Side-chain swaps in an antibody against a DUF4399 domain-containing protein

The target was a DUF4399 domain-containing protein. Its binding site combined strands and loops bearing hydrophobic, polar and charged side chains.

Target sequence: MKTFMSRAALAGLMLGASMLASAADIPRTKAPEGASVFIVTPVNGDTVAKTFKVKFGVSDISLAPAGDQTPHTGHHHLLVDVDKLPAENMPIPADAQHIHFGKAQTETELTLAPGKHTLQLELGDKNHVPFDPPIVSEKITITVK

Starting antibody Fv: VH: QVQLQESGPGLVKPSETLSLTCTVSGFSLSTNSIHWVRQAPGKGLEWLGVISGSGVIFYNTPFTSRLTISVDTSKNQFSLKLSSVTAADTAVYYCARFNHWYLDHWGQGTLVTVSS VL: EIVLTQSPDFQSVTPKEKVTITCRASQSLDVFLHWYQQKPDQSPKLLIKHISTLESGIPSRFSGSGSGTDFTLTINSLEAEDAATYYCQQLFELPSTFGQGTKLEIK

Here is the predicted structure of the unmutated complex.
């Protein structure tokens, strides 16, 4: 039997029972030269309401839905209160602190408890894996009323 | 060992506010989140919302005007309040740990009955 | 939001039979589909994560497969203890959603 690790099986390695497979990791997509991602709003240091809009931007890379095979495309992942970037050779987690925008969305509404929070963007390739090198925004700090 | 325990009043009158707590242990709140799911008698699972230990919140659309979820990390407690309840809100309410990818541990659930 | 439709809603089954339950999504989920088992009067229990990976302690008679929008849970030799309701869940985007459930009963 081929020792093939599916993306689902590889994602399972971090959190539970997994098949030990060959040394092959999920292939990483090379970042297009000059590609960048940034948070349009809010800006670092802003004070925002409990529910507020976050707008995303990219440069020198195009957006596409997750699973789209179009070369040189990705989609947004919003990291909220994440100190350490996700592992580079695995899918980016999809949870409340790692919000996946798999329909190539460029904005969202976010609800946060009062206090300081950090926001950062990272692009995922068609398989939700960080690019090589990772395409990551600056981390901003905001205050929620 | 990961543990989650829901607690609540059991009976709530119509138009009042349902209040629940989920007390947790055995994992770091800074790296996990809690999902709230309910199940009306004889019915399927309905996802209500999620909160992280740092207070990142999402509510399911039908509940955005009535649902409040919060966390008190000093007490290892998550709270749920649902206002203006009706008989349709009668259900077993669950809290479940989200480990970044899926819900791997569930509380035993607490039944809340909305009745006069 | 993403709708998950399970088939069948209910199935009466004989021990040792092969049982197949399907979950169809209204859009592609990539790997973010999970299966739960709920026995009567119990909490749901994680069964299969990321389409096909068994959770620790789950018997090998359970398997998951599929991609895109079509997913399948298979029980290859049903045992009496497998009588339960089975749910698929997507965590591709929030709000998360569950299928309506498939109830298996022993004949």
């Amino acid at each position: 039997m081929k020792t093939f690790m599916s993306r689902a099986a590889l994602a399972g390695l971090m959190l539970g029972a997994s098949m030990l497979a060959s040394a092959a990791d999920i292939p990483r997509t090379k970042a297009p030269e000059g590609a960048s991602v940034f948070i349009v709003t809010p800006v670092n240091g802003d004070t925002v309401a409990k529910t507020f809009k976050v707008k995303f931007g990219v440069s020198d890379i195009s957006l596409a839905p997750a699973g789209d095979q179009t070369p040189h495309t990705g989609h947004h992942h919003l990291l909220v209160d994440v100190d350490k970037l996700p592992a580079e050779n695995m899918p980016i987690p999809a949870d409340a602190q790692h919000i996946h925008f798999g329909k190539a969305q460029t904005e969202t509404e976010l609800t946060l408890a009062p206090g300081k929070h950090t926001l950062q963007l990272e692009l995922g390739d068609k398989n939700h894996v960080p690019f090589d090198p990772p395409i990551v925004s600056e981390k901003i700090t905001i205050t929620v009323k | 060992q990961v543990q989650l325990q829901e607690s609540g009043p059991g009976l709530v009158k119509p138009s009042e506010t349902l209040s629940l707590t989920c007390t947790v242990s055995g994992f770091s709140l800074s790296t996990n989140s809690i999902h709230w799911v309910r199940q009306a008698p004889g019915k399927g699972l309905e996802w209500l919302g999620v909160i992280s230990g740092s207070g990142v919140i999402f509510y399911n659309t039908p509940f955005t005007s009535r649902l409040t979820i919060s966390v008190d990390t000093s007490k290892n407690q998550f709270s749920l309040k649902l206002s203006s309840v009706t008989a349709a809100d009668t259900a077993v309410y669950y809290c479940a740990r989200f480990n970044h990818w899926y819900l791997d541990h569930w509380g035993q659930g607490t039944l809340v009955t909305v009745s006069s | 939001e993403i709708v998950l439709t399970q088939s069948p809603d209910f199935q009466s089954v004989t021990p040792k039979e092969k049982v197949t339950i399907t979950c169809r999504a209204s859009q592609s989920l990539d790997v973010f589909l999970h299966w739960y088992q709920q026995k009567p009067d119990q909490s749901p229990k994680l069964l299969i994560k990321h389409i096909s990976t068994l959770e620790s302690g789950i018997p090998s008679r359970f398997s998951g497969s599929g991609s895109g929008t079509d997913f399948t849970l298979t029980i290859n030799s049903l045992e009496a203890e497998d009588a339960a309701t089975y749910y698929c869940q997507q965590l591709f985007e929030l709000p998360s959603t569950f299928g309506q459930g498939t109830k298996l009963e022993i004949k």

HC and LC mark residues of the antibody's heavy and light chains, and numbering is sequential along each chain. All structures and changes in binding were computed, not measured. Each variant was made from and compared with the reference, the best design up to that point.

1. The first variant had asparagine in place of HC Gly55, a CDR-H2 residue whose backbone hydrogen-bonded to that of target Ala113. Predicted binding after the swap was weaker. No reliable pose emerged, but the loop may have needed glycine's small size or backbone freedom.

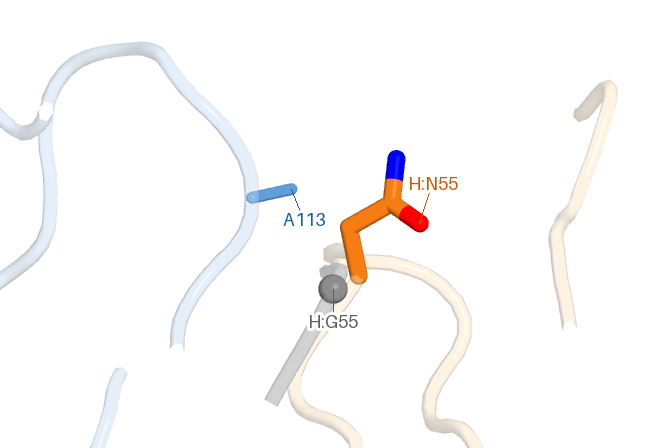
Asparagine in place of HC Gly55 near target Ala113, with the old residue gray, the new one orange and the target blue. Only one of the repeated predictions is pictured each time, with dashes for its possible hydrogen bonds; the text follows the consensus of the predictions, so the two can differ.

2. Asparagine was put in place of LC Leu91, in CDR-L3, which only grazed target Ala94. Afterward, the antibody was predicted to bind far more tightly, and this variant became the reference. Asparagine also made little contact, but HC Ser52 gained a hydrogen bond to target Gln97 and HC Trp101 reached target Pro91, suggesting an indirect benefit.

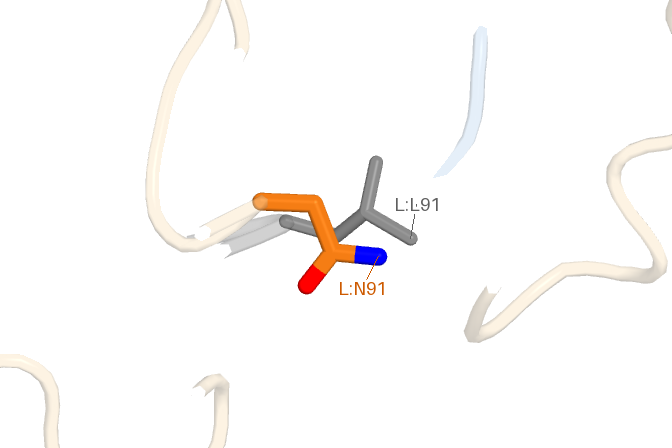
Asparagine in place of LC Leu91, with no target residue near enough to draw.

3. Phenylalanine was tested in place of LC Val31, a CDR-L1 residue with no consistent target contact. This variant outperformed the reference in predicted binding and replaced it. The pose shifted, and the ring lay against target Pro91 and His128, probably spanning a gap that valine could not.

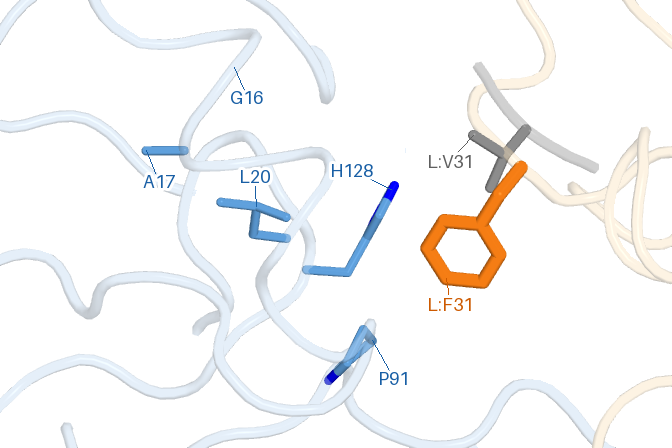
Phenylalanine in place of LC Val31, with target residues including Pro91 and His128.

4. Valine went in place of LC Phe92, which rested against target Ala66, His100 and Gly102 and hydrogen-bonded to that histidine through its backbone. With this swap, the modelled grip was far worse. Valine merely brushed target Ala94 and His100, the pose moved, and three HC hydrogen bonds disappeared. The large ring may have helped seat both chains.

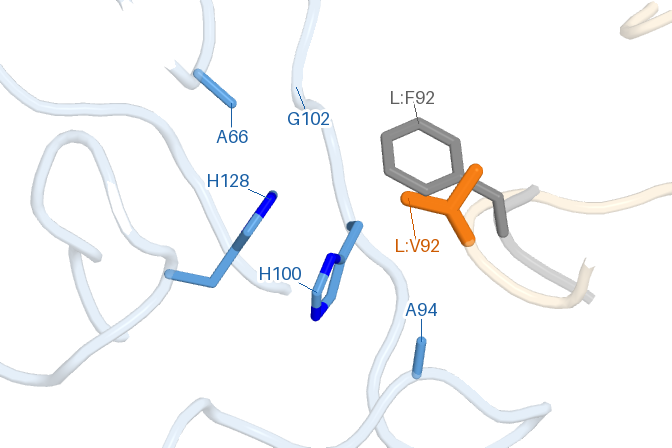
Valine in place of LC Phe92, with target Ala66, Ala94, His100, Gly102 and His128.

5. This variant carried isoleucine in place of HC Ser52, which touched and hydrogen-bonded to target Gln97. It was expected to bind much less strongly. Its pose was uncertain, but isoleucine lacks a hydroxyl and may have crowded the glutamine.

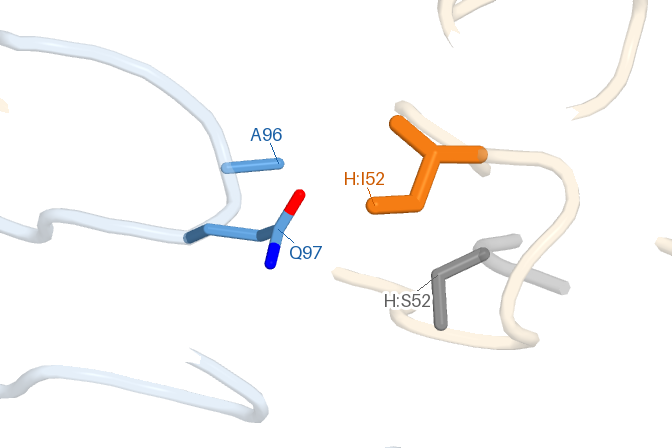
Isoleucine in place of HC Ser52, with target Ala96 and Gln97.

6. Tyrosine was put in place of HC Trp101, the CDR-H3 residue lying across target Pro91, Ile92 and Pro93. Computed binding was far weaker. Tyrosine kept only the Pro93 contact, and the altered pose lost the hydrogen bonds from HC Ser52 and Ser54 to target Gln97. The smaller ring probably covered too little of this nonpolar stretch.

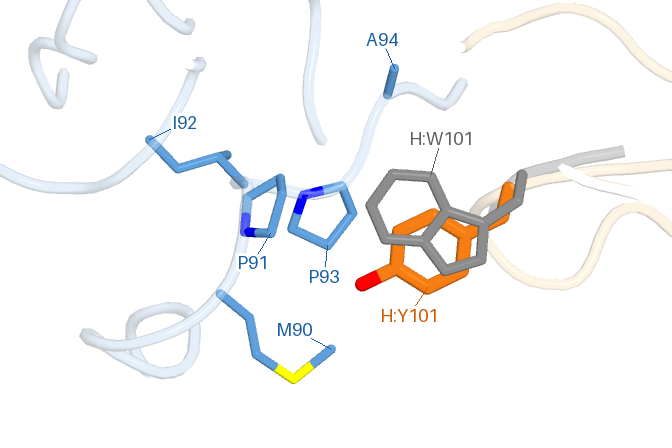
Tyrosine in place of HC Trp101, with target Met90 through Ala94.

7. Threonine went in place of HC Phe98, which leaned on target Asp95 from CDR-H3. After the swap, the antibody was predicted to bind more loosely. Threonine found no lasting contact, the pose changed, and both serine bonds to target Gln97 were lost. The short side chain apparently left a gap.

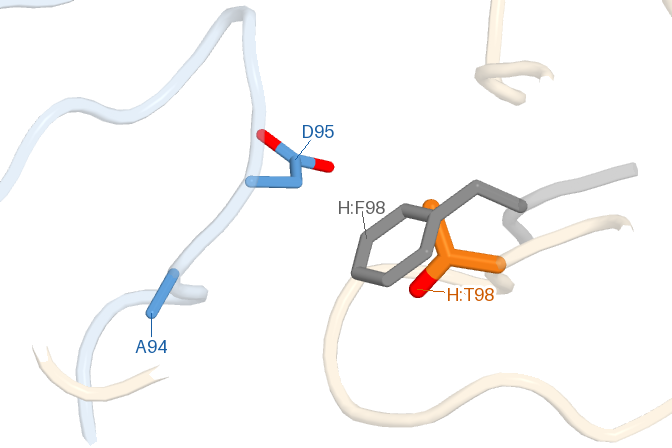
Threonine in place of HC Phe98, with target Ala94 and Asp95.

8. Valine was tested in place of HC Gly55, the backbone partner of target Ala113. This variant fell far below the reference in predicted binding and gave no dependable pose. Together with the asparagine result, this suggested a backbone shape suited to glycine and especially awkward for a β-branched residue.

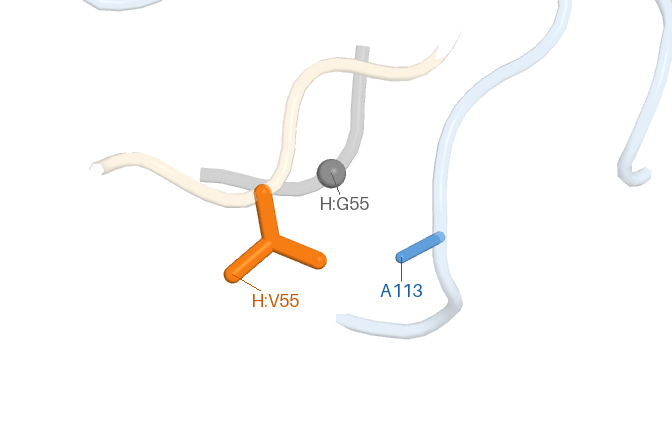
Valine in place of HC Gly55, with target Ala113.

9. Serine was put in place of LC Glu93, which formed a salt bridge from CDR-L3 to target Lys103. With serine, the antibody gripped the target far worse in the model. The position lost steady contact and the pose shifted, probably because a short, neutral side chain could not pair with the lysine's charge.

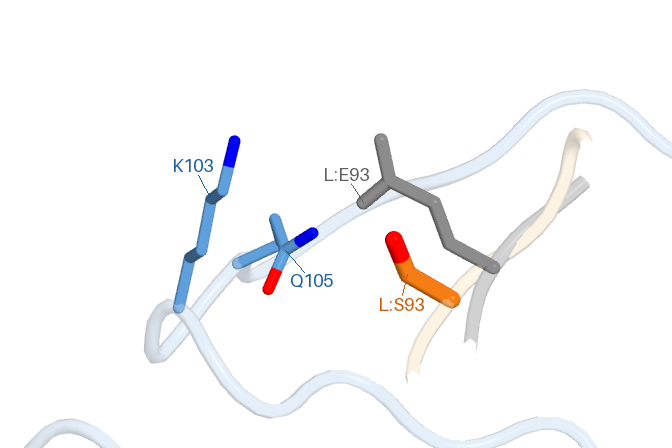
Serine in place of LC Glu93, with target Lys103 and Gln105.

10. This variant had leucine in place of LC Phe31, which contacted target Pro91 and His128. It was expected to bind less strongly. In a changed pose, leucine lost both partners and only skimmed target Ala11. Like the original valine, it seemed a poor substitute for a flat ring against proline and histidine.

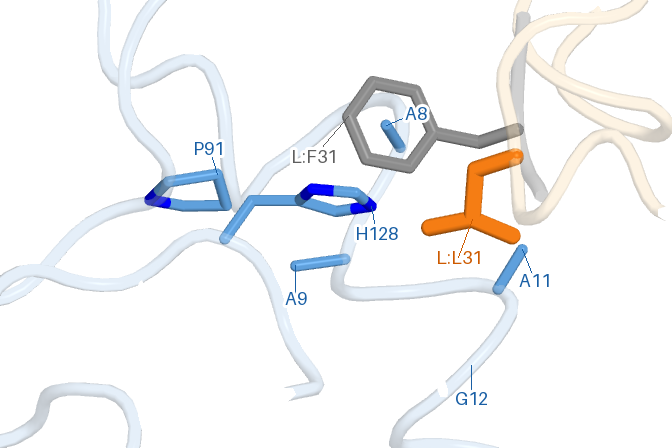
Leucine in place of LC Phe31, with target residues including Ala11, Pro91 and His128.

11. Glutamine went in place of LC Phe92, whose ring met target Ala66, His100 and Gly102. Predicted binding was weaker. Glutamine settled against target His128 instead, and the pose moved. HC Trp101 reached target Met90 and LC Asn91 bonded to the backbone of target Ala94, but both serine bonds to target Gln97 vanished. The gains apparently did not make up for losing the ring.

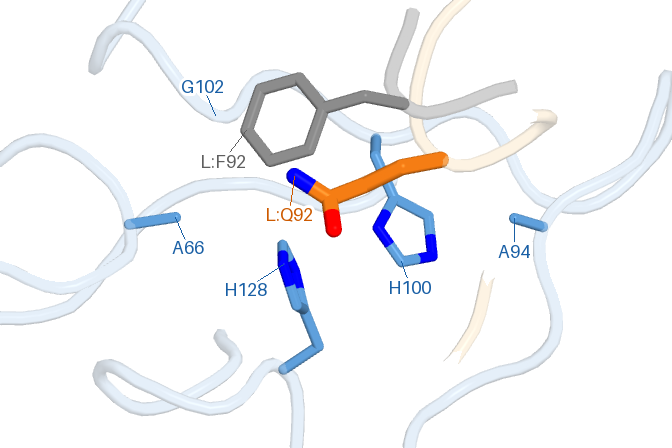
Glutamine in place of LC Phe92, with target Ala66, Ala94, His100, Gly102 and His128.

12. Arginine was tested in place of HC Phe98, the neighbor of target Asp95. Afterward, the antibody was computed to bind more loosely. In a shifted pose, arginine hydrogen-bonded to the backbone of target Ala94 but formed no salt bridge with the aspartate. As with threonine, lost ring packing was the likely cost.

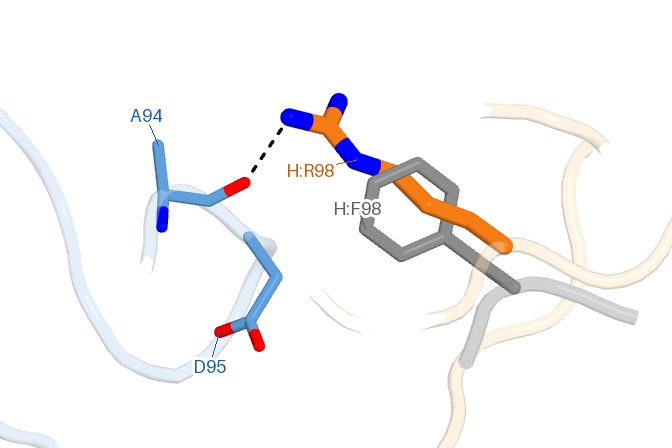
Arginine in place of HC Phe98, with target Ala94 and Asp95.

13. Glutamine was put in place of HC Ser54, which hydrogen-bonded to target Asp81 and Gln97 from CDR-H2. This variant greatly underperformed the reference in predicted binding. It could not be placed on the target with confidence; glutamine, though polar, may have been too long to reproduce serine's bonds.

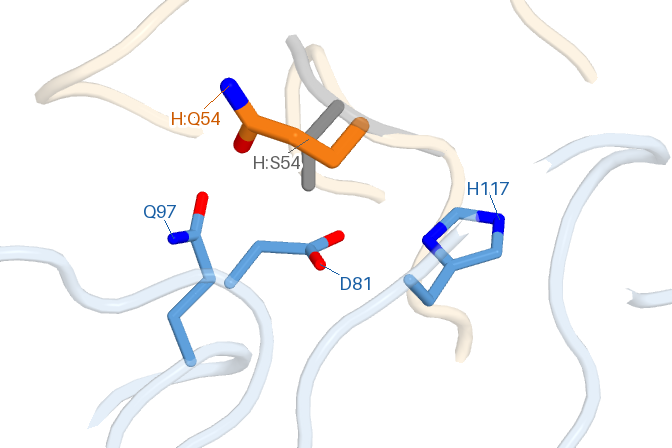
Glutamine in place of HC Ser54, with target Asp81, Gln97 and His117.

14. Phenylalanine went in place of LC Leu94, a CDR-L3 residue without a stable target contact. With this swap, the modelled grip was better, and the variant became the reference. The ring rested on target Asp95 and Ala96, and the adjusted pose brought HC Phe58 against target Ile99. Both additions plausibly enlarged the buried surface.

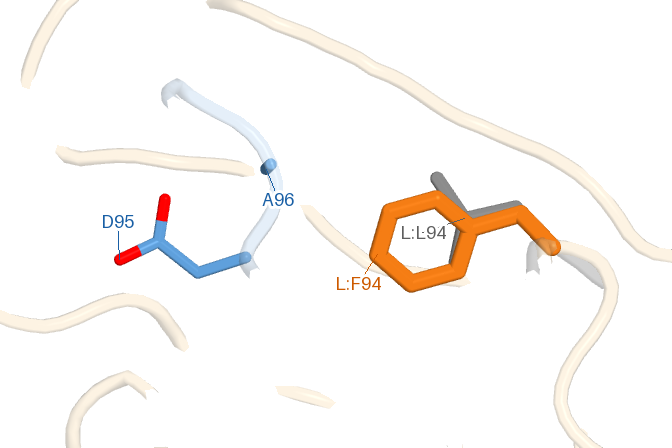
Phenylalanine in place of LC Leu94, with target Asp95 and Ala96.

15. This variant carried tryptophan in place of LC Gln27, which touched and hydrogen-bonded to target Lys103 from CDR-L1. It was expected to bind more strongly and became the reference. The hydrogen bond was gone, but both tryptophan and the framework residue LC Ile2 lay against the lysine. Covering its hydrocarbon stem probably outweighed the lost bond.

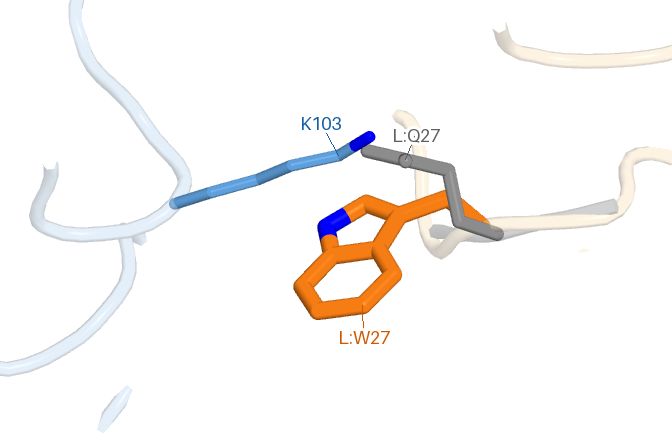
Tryptophan in place of LC Gln27, with target Lys103.

16. Alanine was put in place of HC Ile57, which packed against target Thr111 and paired with it backbone to backbone. Predicted binding was far weaker. Alanine hardly reached the threonine, and HC Gly55 lost its bond to target Ala113, although HC Phe58 gained contact with target Leu110. Isoleucine's bulk may have held CDR-H2 in line with the target strand.

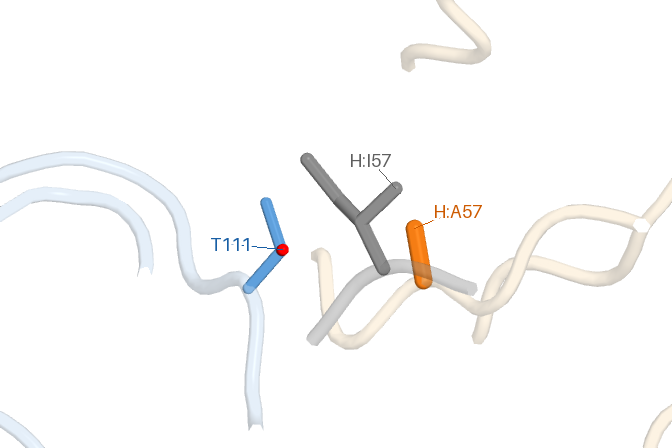
Alanine in place of HC Ile57, with target Thr111.

17. Tyrosine was tested in place of HC Phe98, which lay against target Asp95. After the swap, the antibody was predicted to bind about as before, and the reference was retained. Tyrosine kept that contact and added a hydrogen bond to the backbone of target Ala94. The ring seemed to be what mattered, with no net gain from the hydroxyl.

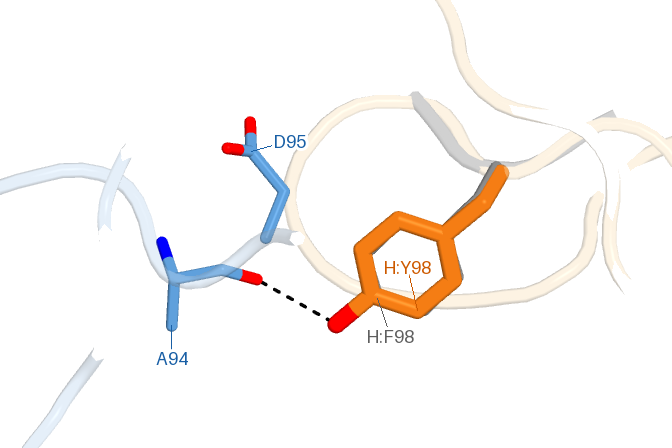
Tyrosine in place of HC Phe98, with target Ala94 and Asp95.

The best design was variant 15, which combined LC Trp27, Phe31, Asn91 and Phe94 with an unchanged HC. It was predicted to bind far better than the starting antibody, and its interface was modelled with confidence.

Final sequence: VH: QVQLQESGPGLVKPSETLSLTCTVSGFSLSTNSIHWVRQAPGKGLEWLGVISGSGVIFYNTPFTSRLTISVDTSKNQFSLKLSSVTAADTAVYYCARFNHWYLDHWGQGTLVTVSS VL: EIVLTQSPDFQSVTPKEKVTITCRASWSLDFFLHWYQQKPDQSPKLLIKHISTLESGIPSRFSGSGSGTDFTLTINSLEAEDAATYYCQQNFEFPSTFGQGTKLEIK

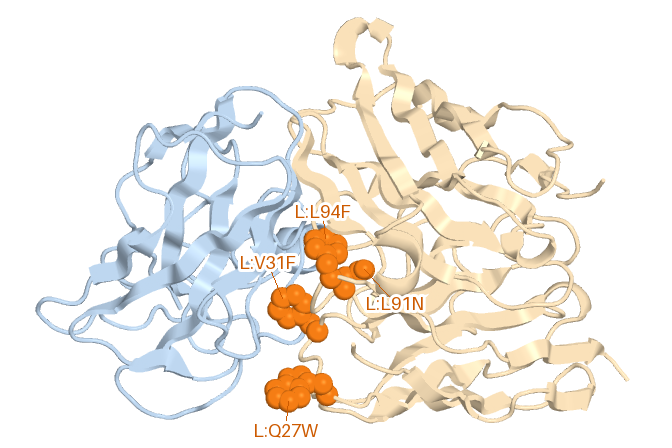
The final complex, with the target pale blue, the antibody pale orange and side chains that differ from the start as orange spheres.

Along the target's strands, the predictions favored a closely fitted CDR-H2: small hydroxyl side chains at HC 52 and 54 for target Gln97 and Asp81, glycine at HC 55 beside target Ala113, and isoleucine at HC 57 against target Thr111. Over the loops they favored aromatic rings: tryptophan at HC 101 on target Pro91 to Pro93, phenylalanine or tyrosine at HC 98 on target Asp95, and phenylalanine at LC 31, 92 and 94. Target Lys103 was best served by glutamate at LC 93 together with tryptophan at LC 27. Asparagine was strongly preferred to leucine at LC 91, despite little direct contact. The swaps to avoid were those that enlarged the small CDR-H2 residues, trimmed HC Ile57 or Trp101, removed the charge of LC Glu93, or exchanged a contacting ring for a nonaromatic side chain.